# Reading an antibody interface on a sporulation protein, mutation by mutation

The antibody here covers a patch of neighbouring strands and one loop on the YabP/YqfC family sporulation protein from Enterocloster. The patch is mixed: exposed aromatic rings and greasy side chains sit beside acids, a lysine and small polar residues, so a binder has to satisfy several chemistries at once.

Both the structures and the effects on binding are computed, not measured: each verdict reflects how a structure prediction model scored the modelled interface. Whether any of these antibodies really binds is unknown.

The binder is an antibody Fv, and residues are counted sequentially along each chain, not by an antibody numbering scheme.

Target sequence: MGENKKRQRAAALGLPGDVVYGDVLVSFVGNRSVYVENYRNILFYTDTLIRIQAKTCKVIIRGKQLQIAYFTGEAMKITGCIGALEFAV

Starting antibody: VH: EVQLLESGGGLVQPGGSLRLSCAASGFTFSSYAMSWVRQAPGKGLEWVSAIEDEAGFTYYADSVKGRFTISRDNSKNTLYLQMNSLRAEDTAVYYCAKGYGYYYYYDFWGQGTLVTVSS VL: DIVMTQSPDSLAVSLGERATINCKSSQSLLLDDFKKNNLAWYQQKPGQPPKLLIYWASTRESGVPDRFSGSGSGTDFTLTISSLQAEDVAVYYCQQYYKRPPTFGQGTKVEIK

Structure prediction before any mutation:
């Protein structure tokens, strides 16, 4: 069992719903990086606030020096000093 | 100034094992995702595996899942690929590639190391 | 998996003439929110690793000559070499990074006529 599987399992347990239904998956590395998978679109993006539309909720990330480090049709990585994450319906 | 140097390729029998290494320099290794991409002789490019920089997430092509293990040692600026249960179709030049995510475009490639699997 | 199909498989072009390589994806690579197509082009000369030329379909990598340009959106993409030079003899690959696993076209060999 590799370290990656432990991290994926922990990340999935931290989200409402699960990956089987296409629910958003949020994975953290401390407070410096967050990976967001299965997102639909970005609603708002600044260096202190990023708001993402997901299937059943919005994901709101607050912090400092926030940056979208990369993005694909399935995932994005957000870096910076992450202060809070909130799920809003 | 970016350098990626692969090593560990060679001739191996089917069912055998090899461990590939990729020594990196000229950039902050721990800040980038790394990938292995292979090219069979006379063929095109095929993604093999990737590892994220911080999260440690690993990803594998279906053709190698369960047989290959990607890892990294950030203290040594080195990427690894452990290849077990090798098959003839694994014969290829294996490239170490630098990207911004666990799969993305690759802005720098090493010179490659040849793996030949034959009896 | 997203299938990437290049055409032609090979082409011969006289020095100083235009070379055009097409790449089609089996599904759209356009990210509407970012107005970007997650498509890259690589050059691979004999005995060498691939070298990045273009990313986001049309953005030239640093150090790549102006004669290389990328265009297209959605499922249809083109790499153009406006005035072919001797050092441009290579195999060219397109690659999508829109969806896992990342996939490459089969390659287009460019030769001097």
């Amino acid at each position: 069992m590799g370290e990656n599987k432990k991290r994926q399992r922990a990340a999935a347990l931290g989200l409402p719903g699960d990956v089987v239904y296409g629910d958003v998956l949020v994975s953290f590395v401390g407070n410096r990086s967050v990976y967001v998978e299965n997102y639909r679109n970005i609603l708002f993006y600044t260096d202190t606030l990023i708001r993402i539309q997901a299937k059943t909720c919005k994901v709101i990330i607050r912090g400092k020096q926030l940056q979208i480090a990369y993005f694909t049709g399935e995932a994005m990585k957000i870096t910076g000093c992450i202060g809070a994450l909130e799920f809003a319906v | 100034e970016v350098q990626l140097l692969e090593s560990g390729g060679g001739l191996v029998q089917p069912g055998g094992s090899l461990r590939l290494s990729c020594a990196a320099s000229g950039f902050t290794f721990s800040s980038y995702a790394m990938s292995w991409v292979r090219q069979a002789p006379g063929k095109g490019l095929e993604w093999v595996s990737a590892i994220e920089d911080e999260a440690g997430f690993t990803y594998y092509a279906d053709s190698v899942k369960g047989r290959f293990t990607i890892s990294r040692d950030n203290s040594k600026n080195t990427l690894y690929l452990q290849m077990n249960s090798l098959r003839a179709e694994d014969t290829a030049v294996y490239y170490c590639a630098k990207g911004y995510g666990y799969y993305y475009y690759y802005d720098f490639w090493g010179q490659g190391t040849l793996v030949t699997v034959s009896s | 998996d997203i299938v990437m199909t290049q055409s032609p498989d090979s082409l011969a072009v006289s020095l100083g003439e235009r070379a055009t390589i097409n790449c089609k994806s089996s599904q759209s690579l356009l990210l509407d929110d970012f107005k970007k197509n997650n498509l890259a082009w690589y050059q691979q000369k004999p005995g060498q690793p691939p070298k990045l030329l273009i990313y986001w379909a049309s953005t030239r990598e640093s150090g790549v000559p102006d004669r290389f340009s990328g265009s297209g959106s959605g499922t249809d993409f083109t790499l153009t070499i406006s005035s072919l030079q001797a050092e441009d003899v290579a195999v060219y690959y397109c690659q999508q990074y829109y969806k896992r696993p990342p996939t490459f076209g089969q390659g287009t060999k460019v030769e001097i006529k």

In the starting model, heavy-chain CDR-H2 lay over target residues Val29, Ser33, Tyr35 and Lys77, and CDR-H3 reached Tyr70, Thr72 and Glu74. Light-chain CDR-L1 covered Asn41, Ile42, Ile68 and Phe71, while CDR-L3 ran along Gly73 and Glu74. This antibody was the first parent sequence. Each mutant below was compared with the parent sequence of its moment and replaced it only if predicted to bind better.

## Heavy-chain Y103L / light-chain Y98L

Y103L in CDR-H3 with Y98L in CDR-L3 rendered the binder far less potent at binding the target, by prediction, and the parent sequence stayed. Heavy-chain Tyr103 had hydrogen-bonded to the target's Thr72 and Glu74. Light-chain Tyr98 had rested against Gly73 and shared a backbone-to-backbone hydrogen bond with it. The model could not place either leucine with confidence. Leucine lacks tyrosine's hydroxyl and ring, which may have mattered on this polar loop, but the pair cannot be separated.

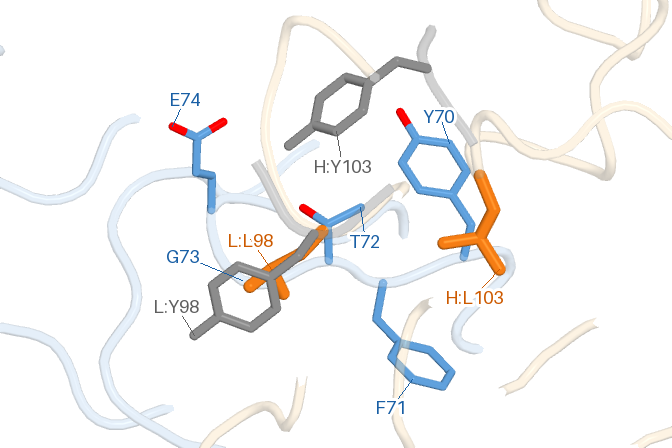
Heavy-chain Y103L and light-chain Y98L near target residues Tyr70, Phe71, Thr72, Gly73 and Glu74, with the old side chains in gray, the new ones in orange and the target in blue. In every panel, a dashed line is a polar contact in that particular model; the text goes by what most predictions agree on, which may be fewer bonds.

## Heavy-chain Y102L

Y102L, compared with the parent sequence, was predicted to preserve affinity for the target, so the parent was kept. In CDR-H3, Tyr102 had only grazed the target's Glu37, Tyr70 and Ala75. Leu102 lay against Tyr70 and Lys77, and its backbone hydrogen-bonded to Tyr70. Meanwhile, heavy-chain Glu52 lost its hydrogen bond to Tyr70, and heavy-chain Tyr103 lost one to Thr72. The new greasy contact was probably offset by those polar losses.

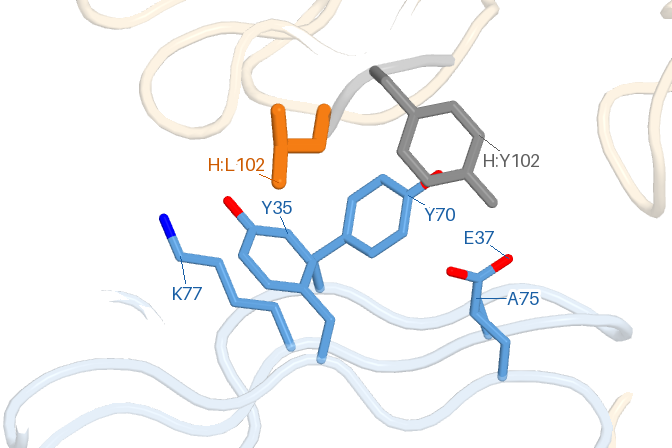
Heavy-chain Y102L beside target residues Tyr35, Glu37, Tyr70, Ala75 and Lys77.

## Heavy-chain Y104G

Note on Y104G: predicted binding went down, and by a large margin. The parent sequence did not change. Tyr104, also in CDR-H3, had been in contact with the target's Tyr70 and Thr72. Glycine has no side chain to replace that surface, and the model gave residue 104 no reliable placement. The likely cost was the lost aromatic contact with Tyr70.

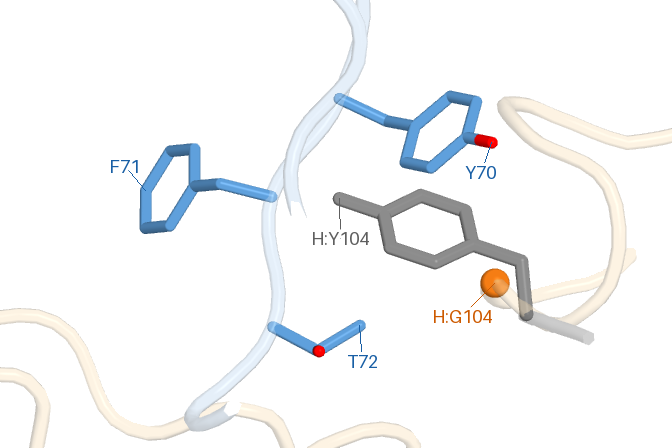
Heavy-chain Y104G near target residues Tyr70, Phe71 and Thr72.

## Heavy-chain E54D

The E54D change was neutral for predicted binding, and the parent sequence carried on. In CDR-H2, Glu54 had touched the target's Val29, hydrogen-bonded to Ser33 and formed a salt bridge with Arg32. Asp54 kept the first two contacts but not the salt bridge, and neighbouring Ala55 came away from Tyr35. Aspartate carries the same charge on a shorter side chain, which may be why most of the local contacts survived.

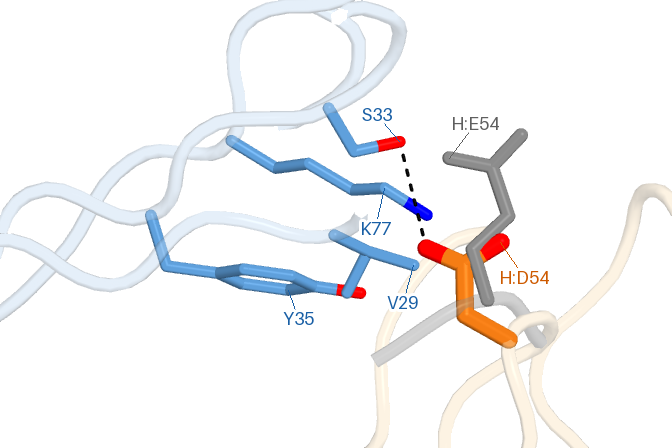
Heavy-chain E54D near target residues Val29, Ser33, Tyr35 and Lys77, with the old binder laid onto the new pose.

## Light-chain D33F

If I had to sum up D33F in a word, it'd be better, as far as the model can tell. The mutant became the new parent sequence. In CDR-L1, Asp33 had touched the target's Asn41 and Ile42, and its side chain had hydrogen-bonded to Ile42's backbone. Phe33 gave up that bond and lay against Ile42 and Tyr45 instead. A large aromatic side chain plausibly suits these two neighbours better than a charged one. Elsewhere, heavy-chain Tyr102 gained a hydrogen bond to Glu37, while light-chain Phe34 lost contact with Ile68.

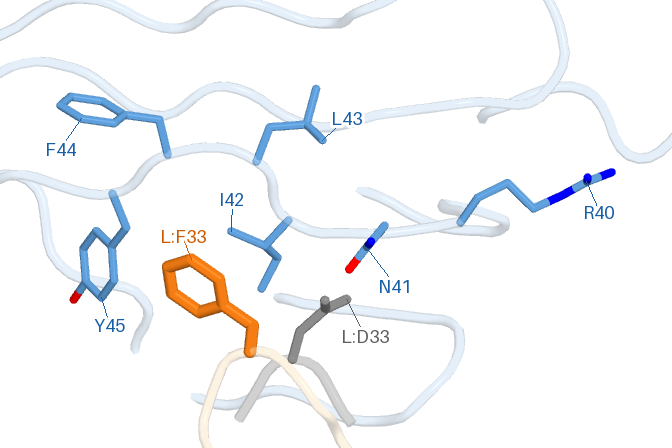
Light-chain D33F near target residues Arg40, Asn41, Ile42, Leu43, Phe44 and Tyr45.

## Heavy-chain E52T / Y103T

The E52T/Y103T variant bound the target better, probably, on the model's reckoning, and it became the parent sequence. In CDR-H2, Glu52 had hydrogen-bonded to the target's Tyr70 and rested on Tyr35; Thr52 made only slight contact with Tyr35. In CDR-H3, Tyr103 had lain against Thr72, which Thr103 just brushed.

So both sites lost contact. The gains were in their neighbours: heavy-chain Tyr59 and Tyr102 settled against Glu37, and light-chain Tyr98 added a backbone-to-backbone hydrogen bond with Glu74. Those may account for the improvement, but the two mutations arrived together and neither can claim it.

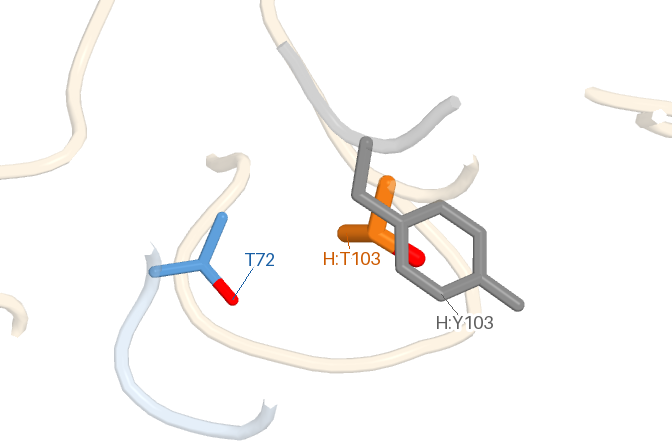
Heavy-chain Y103T, from the E52T/Y103T pair, beside target residue Thr72.

## Light-chain R100F

R100F rendered the binder less potent at binding the target, according to the model, and the parent sequence held. Arg100 sits in CDR-L3, where its backbone hydrogen-bonded to the target's Glu74. Phe100 kept that bond, as a backbone contact can. What disappeared was a positive charge beside an acidic residue, a plausible reason for the drop. The whole pose also shifted: heavy-chain Tyr59 lost Glu37, and light-chain Tyr98 lost its bond with Glu74.

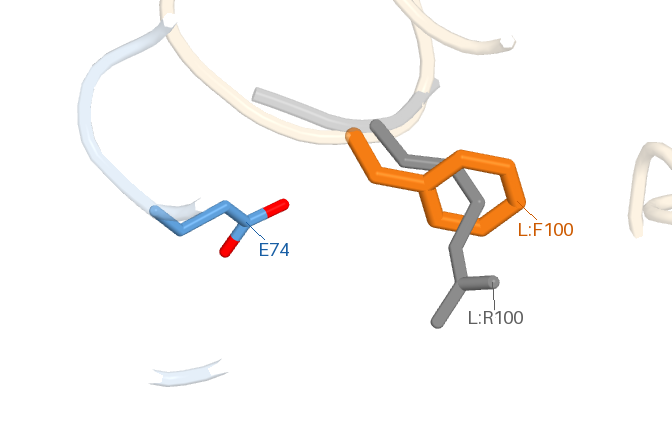
Light-chain R100F near target residue Glu74, with the old binder laid onto the new pose.

## Light-chain L31N

L31N, compared with the parent sequence, was predicted to enhance affinity for the target, and it became the new parent. In CDR-L1, Leu31 had leaned on the target's Phe71 and Thr72. Asn31 kept Phe71 and added side-chain hydrogen bonds to Tyr39 and to the backbone of Thr72. An amide can form such bonds and leucine's side chain cannot, which probably helped. Heavy-chain Thr52 and Glu54 also drew closer to Tyr35, although heavy-chain Tyr104 lost Thr72 and light-chain Tyr98 lost its bond with Glu74.

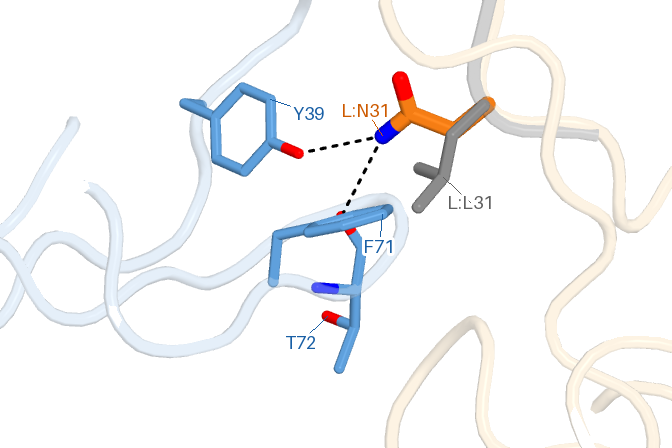
Light-chain L31N near target residues Tyr39, Phe71 and Thr72, with the old binder laid onto the new pose.

## Heavy-chain Y59S

Note on Y59S: binding went down in the prediction, and the parent sequence stayed. Tyr59, in CDR-H2, had both hydrogen-bonded to and rested against the target's Glu37. Ser59 made no lasting contact with the target, probably because it is so much smaller. Nearby, heavy-chain Glu54 lost its salt bridge with Arg32 and its contacts with Tyr35. A new hydrogen bond from light-chain Arg100 to the target's Asn38 did not make up the difference.

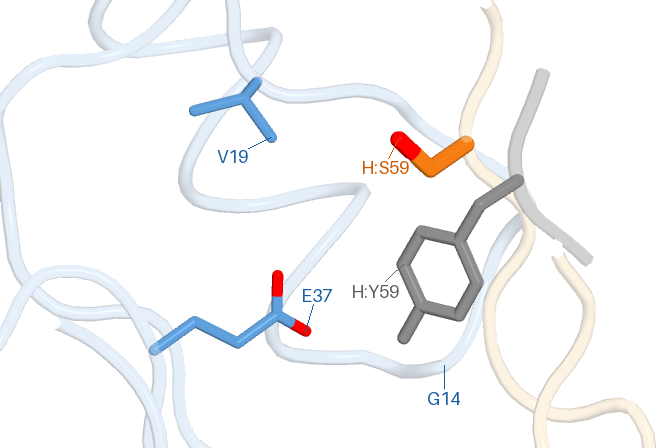
Heavy-chain Y59S near target residues Gly14, Val19 and Glu37.

## Heavy-chain D53E

The D53E change helped predicted binding, and the mutant became the parent sequence. In CDR-H2, Asp53 had hydrogen-bonded to the target's Tyr35 and formed a salt bridge with Lys77. Glu53 kept both, added a hydrogen bond to Tyr70 and lay against all three residues. Same charge, longer side chain: that extra reach is the likely advantage. Heavy-chain Gly101 also gained a backbone hydrogen bond to Tyr70, and heavy-chain Tyr102 exchanged its bond to Glu37 for one to Glu74. Heavy-chain Glu54 lost its salt bridge with Arg32.

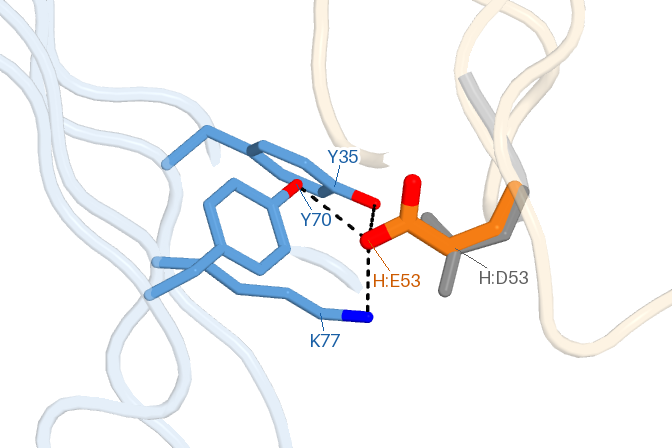
Heavy-chain D53E near target residues Tyr35, Tyr70 and Lys77.

## Light-chain N31L

If I had to sum up N31L in a word, it'd be worse, on the model's evidence. The parent sequence was retained. This mutation put back the leucine that CDR-L1 had started with. Leu31 touched the target's Phe71 and Thr72 but lost the hydrogen bonds to Tyr39 and to Thr72's backbone, the likeliest cost of a nonpolar side chain here. On the heavy chain, Glu53 and Gly101 also lost contacts with Tyr70.

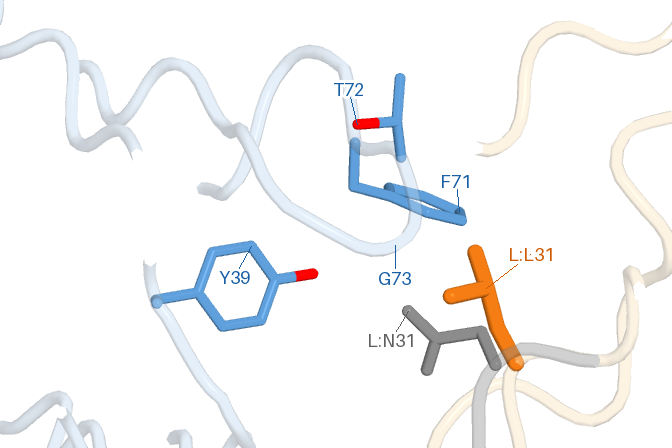
Light-chain N31L near target residues Tyr39, Phe71, Thr72 and Gly73.

## Light-chain N31M

The N31M variant bound the target worse, probably, so the model suggests, and the parent sequence remained. Met31 spread over the target's Phe71, Thr72 and Gly73, touching more of the loop than Asn31 had. Yet it formed neither of asparagine's hydrogen bonds, and that loss of polar contact probably outweighed the added surface. Heavy-chain Tyr102 also lost its hydrogen bond to Glu74.

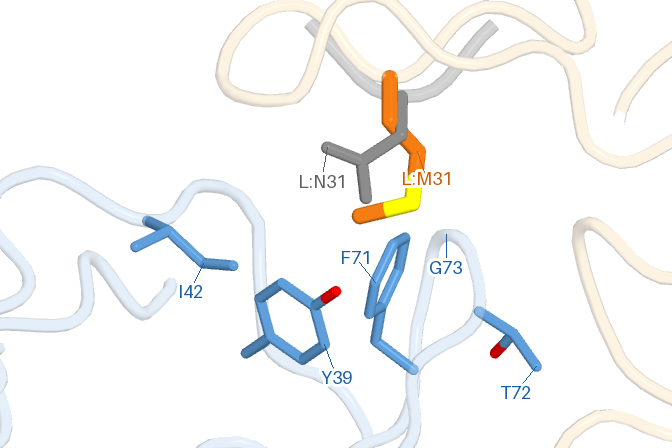
Light-chain N31M near target residues Tyr39, Ile42, Phe71, Thr72 and Gly73.

## Heavy-chain E54D / light-chain F34S

E54D/F34S rendered the binder far less potent at binding the target, in the model's estimate, and the parent sequence stayed. By now heavy-chain Glu54 was also engaging the target's Tyr35 and Lys77; Asp54 kept only Val29. In CDR-L1, Phe34 had touched Ile42, Tyr45, Ile68 and Phe71, and Ser34 kept only Phe71.

The pose shifted, and heavy-chain Glu53 lost contacts with Tyr70 and Lys77. A small polar serine is a poor substitute for phenylalanine among greasy residues, and E54D had been neutral in an earlier parent. That points towards F34S without proving it.

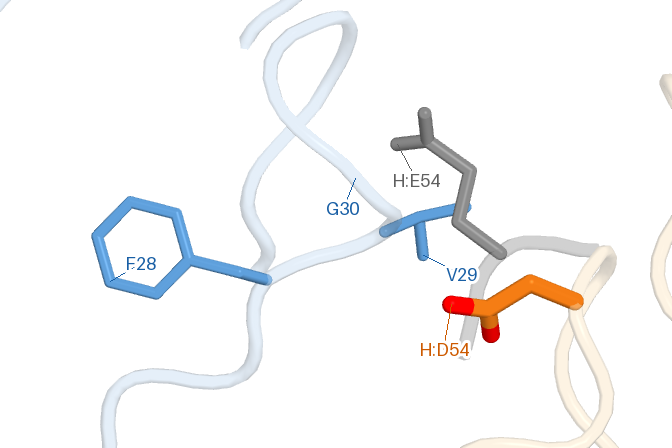
Heavy-chain E54D, from the E54D/F34S pair, near target residues Phe28, Val29 and Gly30, with the old binder laid onto the new pose.

## Light-chain F34Y

F34Y, compared with the parent sequence, was predicted to reduce affinity for the target, and the parent was kept. Tyr34 held on to the target's Ile42 and Phe71 but lost Tyr45 and Ile68. Its added hydroxyl is probably unwelcome in such a nonpolar spot. Light-chain Lys36 and Asn38 also lost their contacts with Phe71.

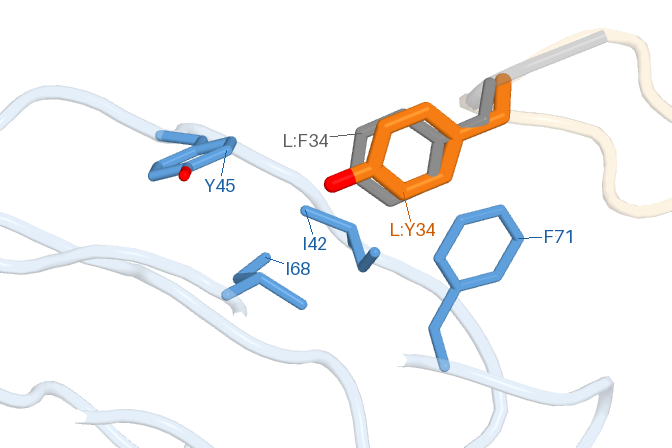
Light-chain F34Y near target residues Ile42, Tyr45, Ile68 and Phe71.

## Light-chain F33V

Note on F33V: predicted binding went down sharply, and the parent sequence stood. Val33 still touched the target's Ile42 but lost Tyr45, probably because it is smaller and has no ring. Heavy-chain Glu53 lost its contact along Lys77, though it kept the salt bridge. A new salt bridge between light-chain Arg100 and the target's Asp18 did not rescue the prediction.

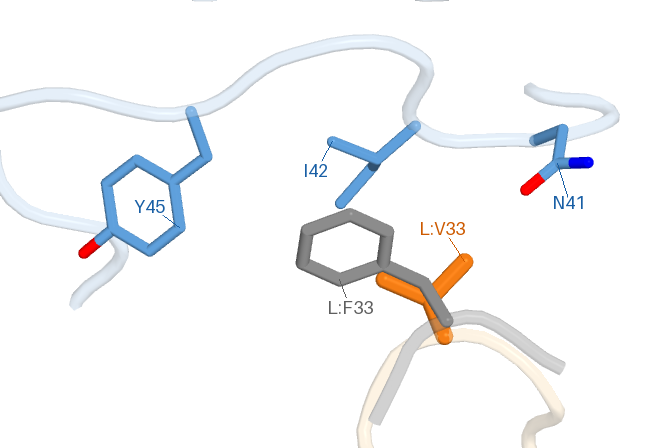
Light-chain F33V near target residues Asn41, Ile42 and Tyr45.

## Light-chain N31H

The N31H change hurt predicted binding, so the parent sequence was unchanged. His31 kept every contact listed for Asn31: Tyr39, Phe71 and the backbone of Thr72. The contacts at this position therefore don't explain the drop. The visible losses were on the heavy chain, where Glu53 no longer lay against Tyr35, Tyr70 or Lys77; why a light-chain mutation would cause that is unclear.

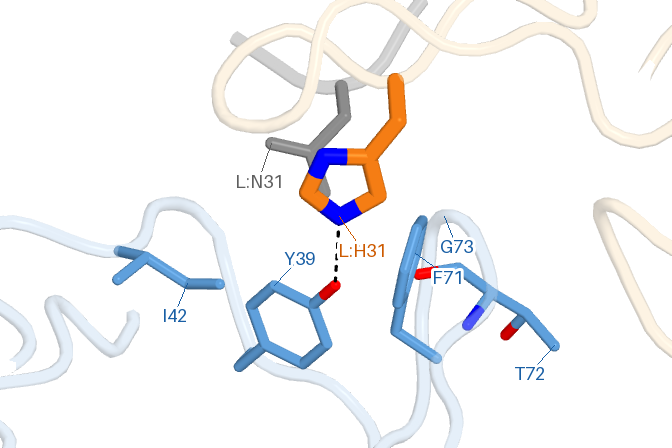
Light-chain N31H near target residues Tyr39, Ile42, Phe71, Thr72 and Gly73.

## Where the sequence ended up

The best design was the D53E mutant, which carried heavy-chain E52T, D53E and Y103T with light-chain L31N and D33F. It was predicted to bind far better than the starting antibody, with a confidently modelled interface.

Best design: VH: EVQLLESGGGLVQPGGSLRLSCAASGFTFSSYAMSWVRQAPGKGLEWVSAITEEAGFTYYADSVKGRFTISRDNSKNTLYLQMNSLRAEDTAVYYCAKGYGYTYYYDFWGQGTLVTVSS VL: DIVMTQSPDSLAVSLGERATINCKSSQSLLNDFFKKNNLAWYQQKPGQPPKLLIYWASTRESGVPDRFSGSGSGTDFTLTISSLQAEDVAVYYCQQYYKRPPTFGQGTKVEIK

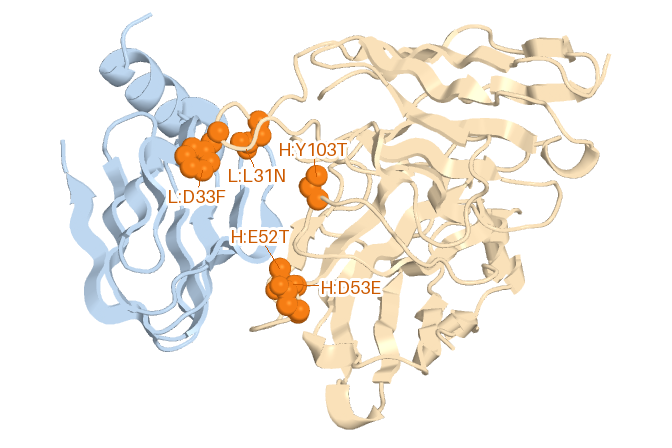
The whole final complex, with the target in pale blue, the binder in pale orange and the side chains that differ from the start as orange spheres.

## What this target wants from a binder

On the light chain, the predictions favor two neighbouring phenylalanines in CDR-L1. Phe33 covers the target's Ile42 and Tyr45; aspartate and valine both scored worse there. Phe34 reaches Ile42, Tyr45, Ile68 and Phe71, where even tyrosine was a step down. Serine at 34 looked worse still, though it was tested only alongside E54D.

Position 31 favors asparagine, which bonds to Tyr39 and Thr72's backbone. Leucine and methionine lost those bonds, but histidine kept them and still scored worse, so polarity alone is not enough.

On the heavy chain, position 53 wants a long acidic side chain to meet Tyr35, Tyr70 and Lys77: glutamate was favored over aspartate. Tyr59 is worth keeping against Glu37, and Tyr104 against Tyr70, although only serine and glycine, respectively, were tried in their place. In CDR-L3, Arg100 is favored over phenylalanine, in keeping with the acidic Glu37 and Glu74 nearby.

Other positions are more forgiving or less clear. Leucine at heavy-chain 102 and aspartate at 54 were each neutral alone in early parents. Threonines at 52 and 103 helped as a pair, so their separate worth is unknown. So is the separate cost of leucines at heavy-chain 103 and light-chain 98, a pair to avoid.

Overall, the predictions favor aromatic rings over the greasy patch, acids facing the lysine, and hydrogen-bonding groups along the Thr72 loop. They advise against shrinking the aromatic contacts or putting a charge against Ile42.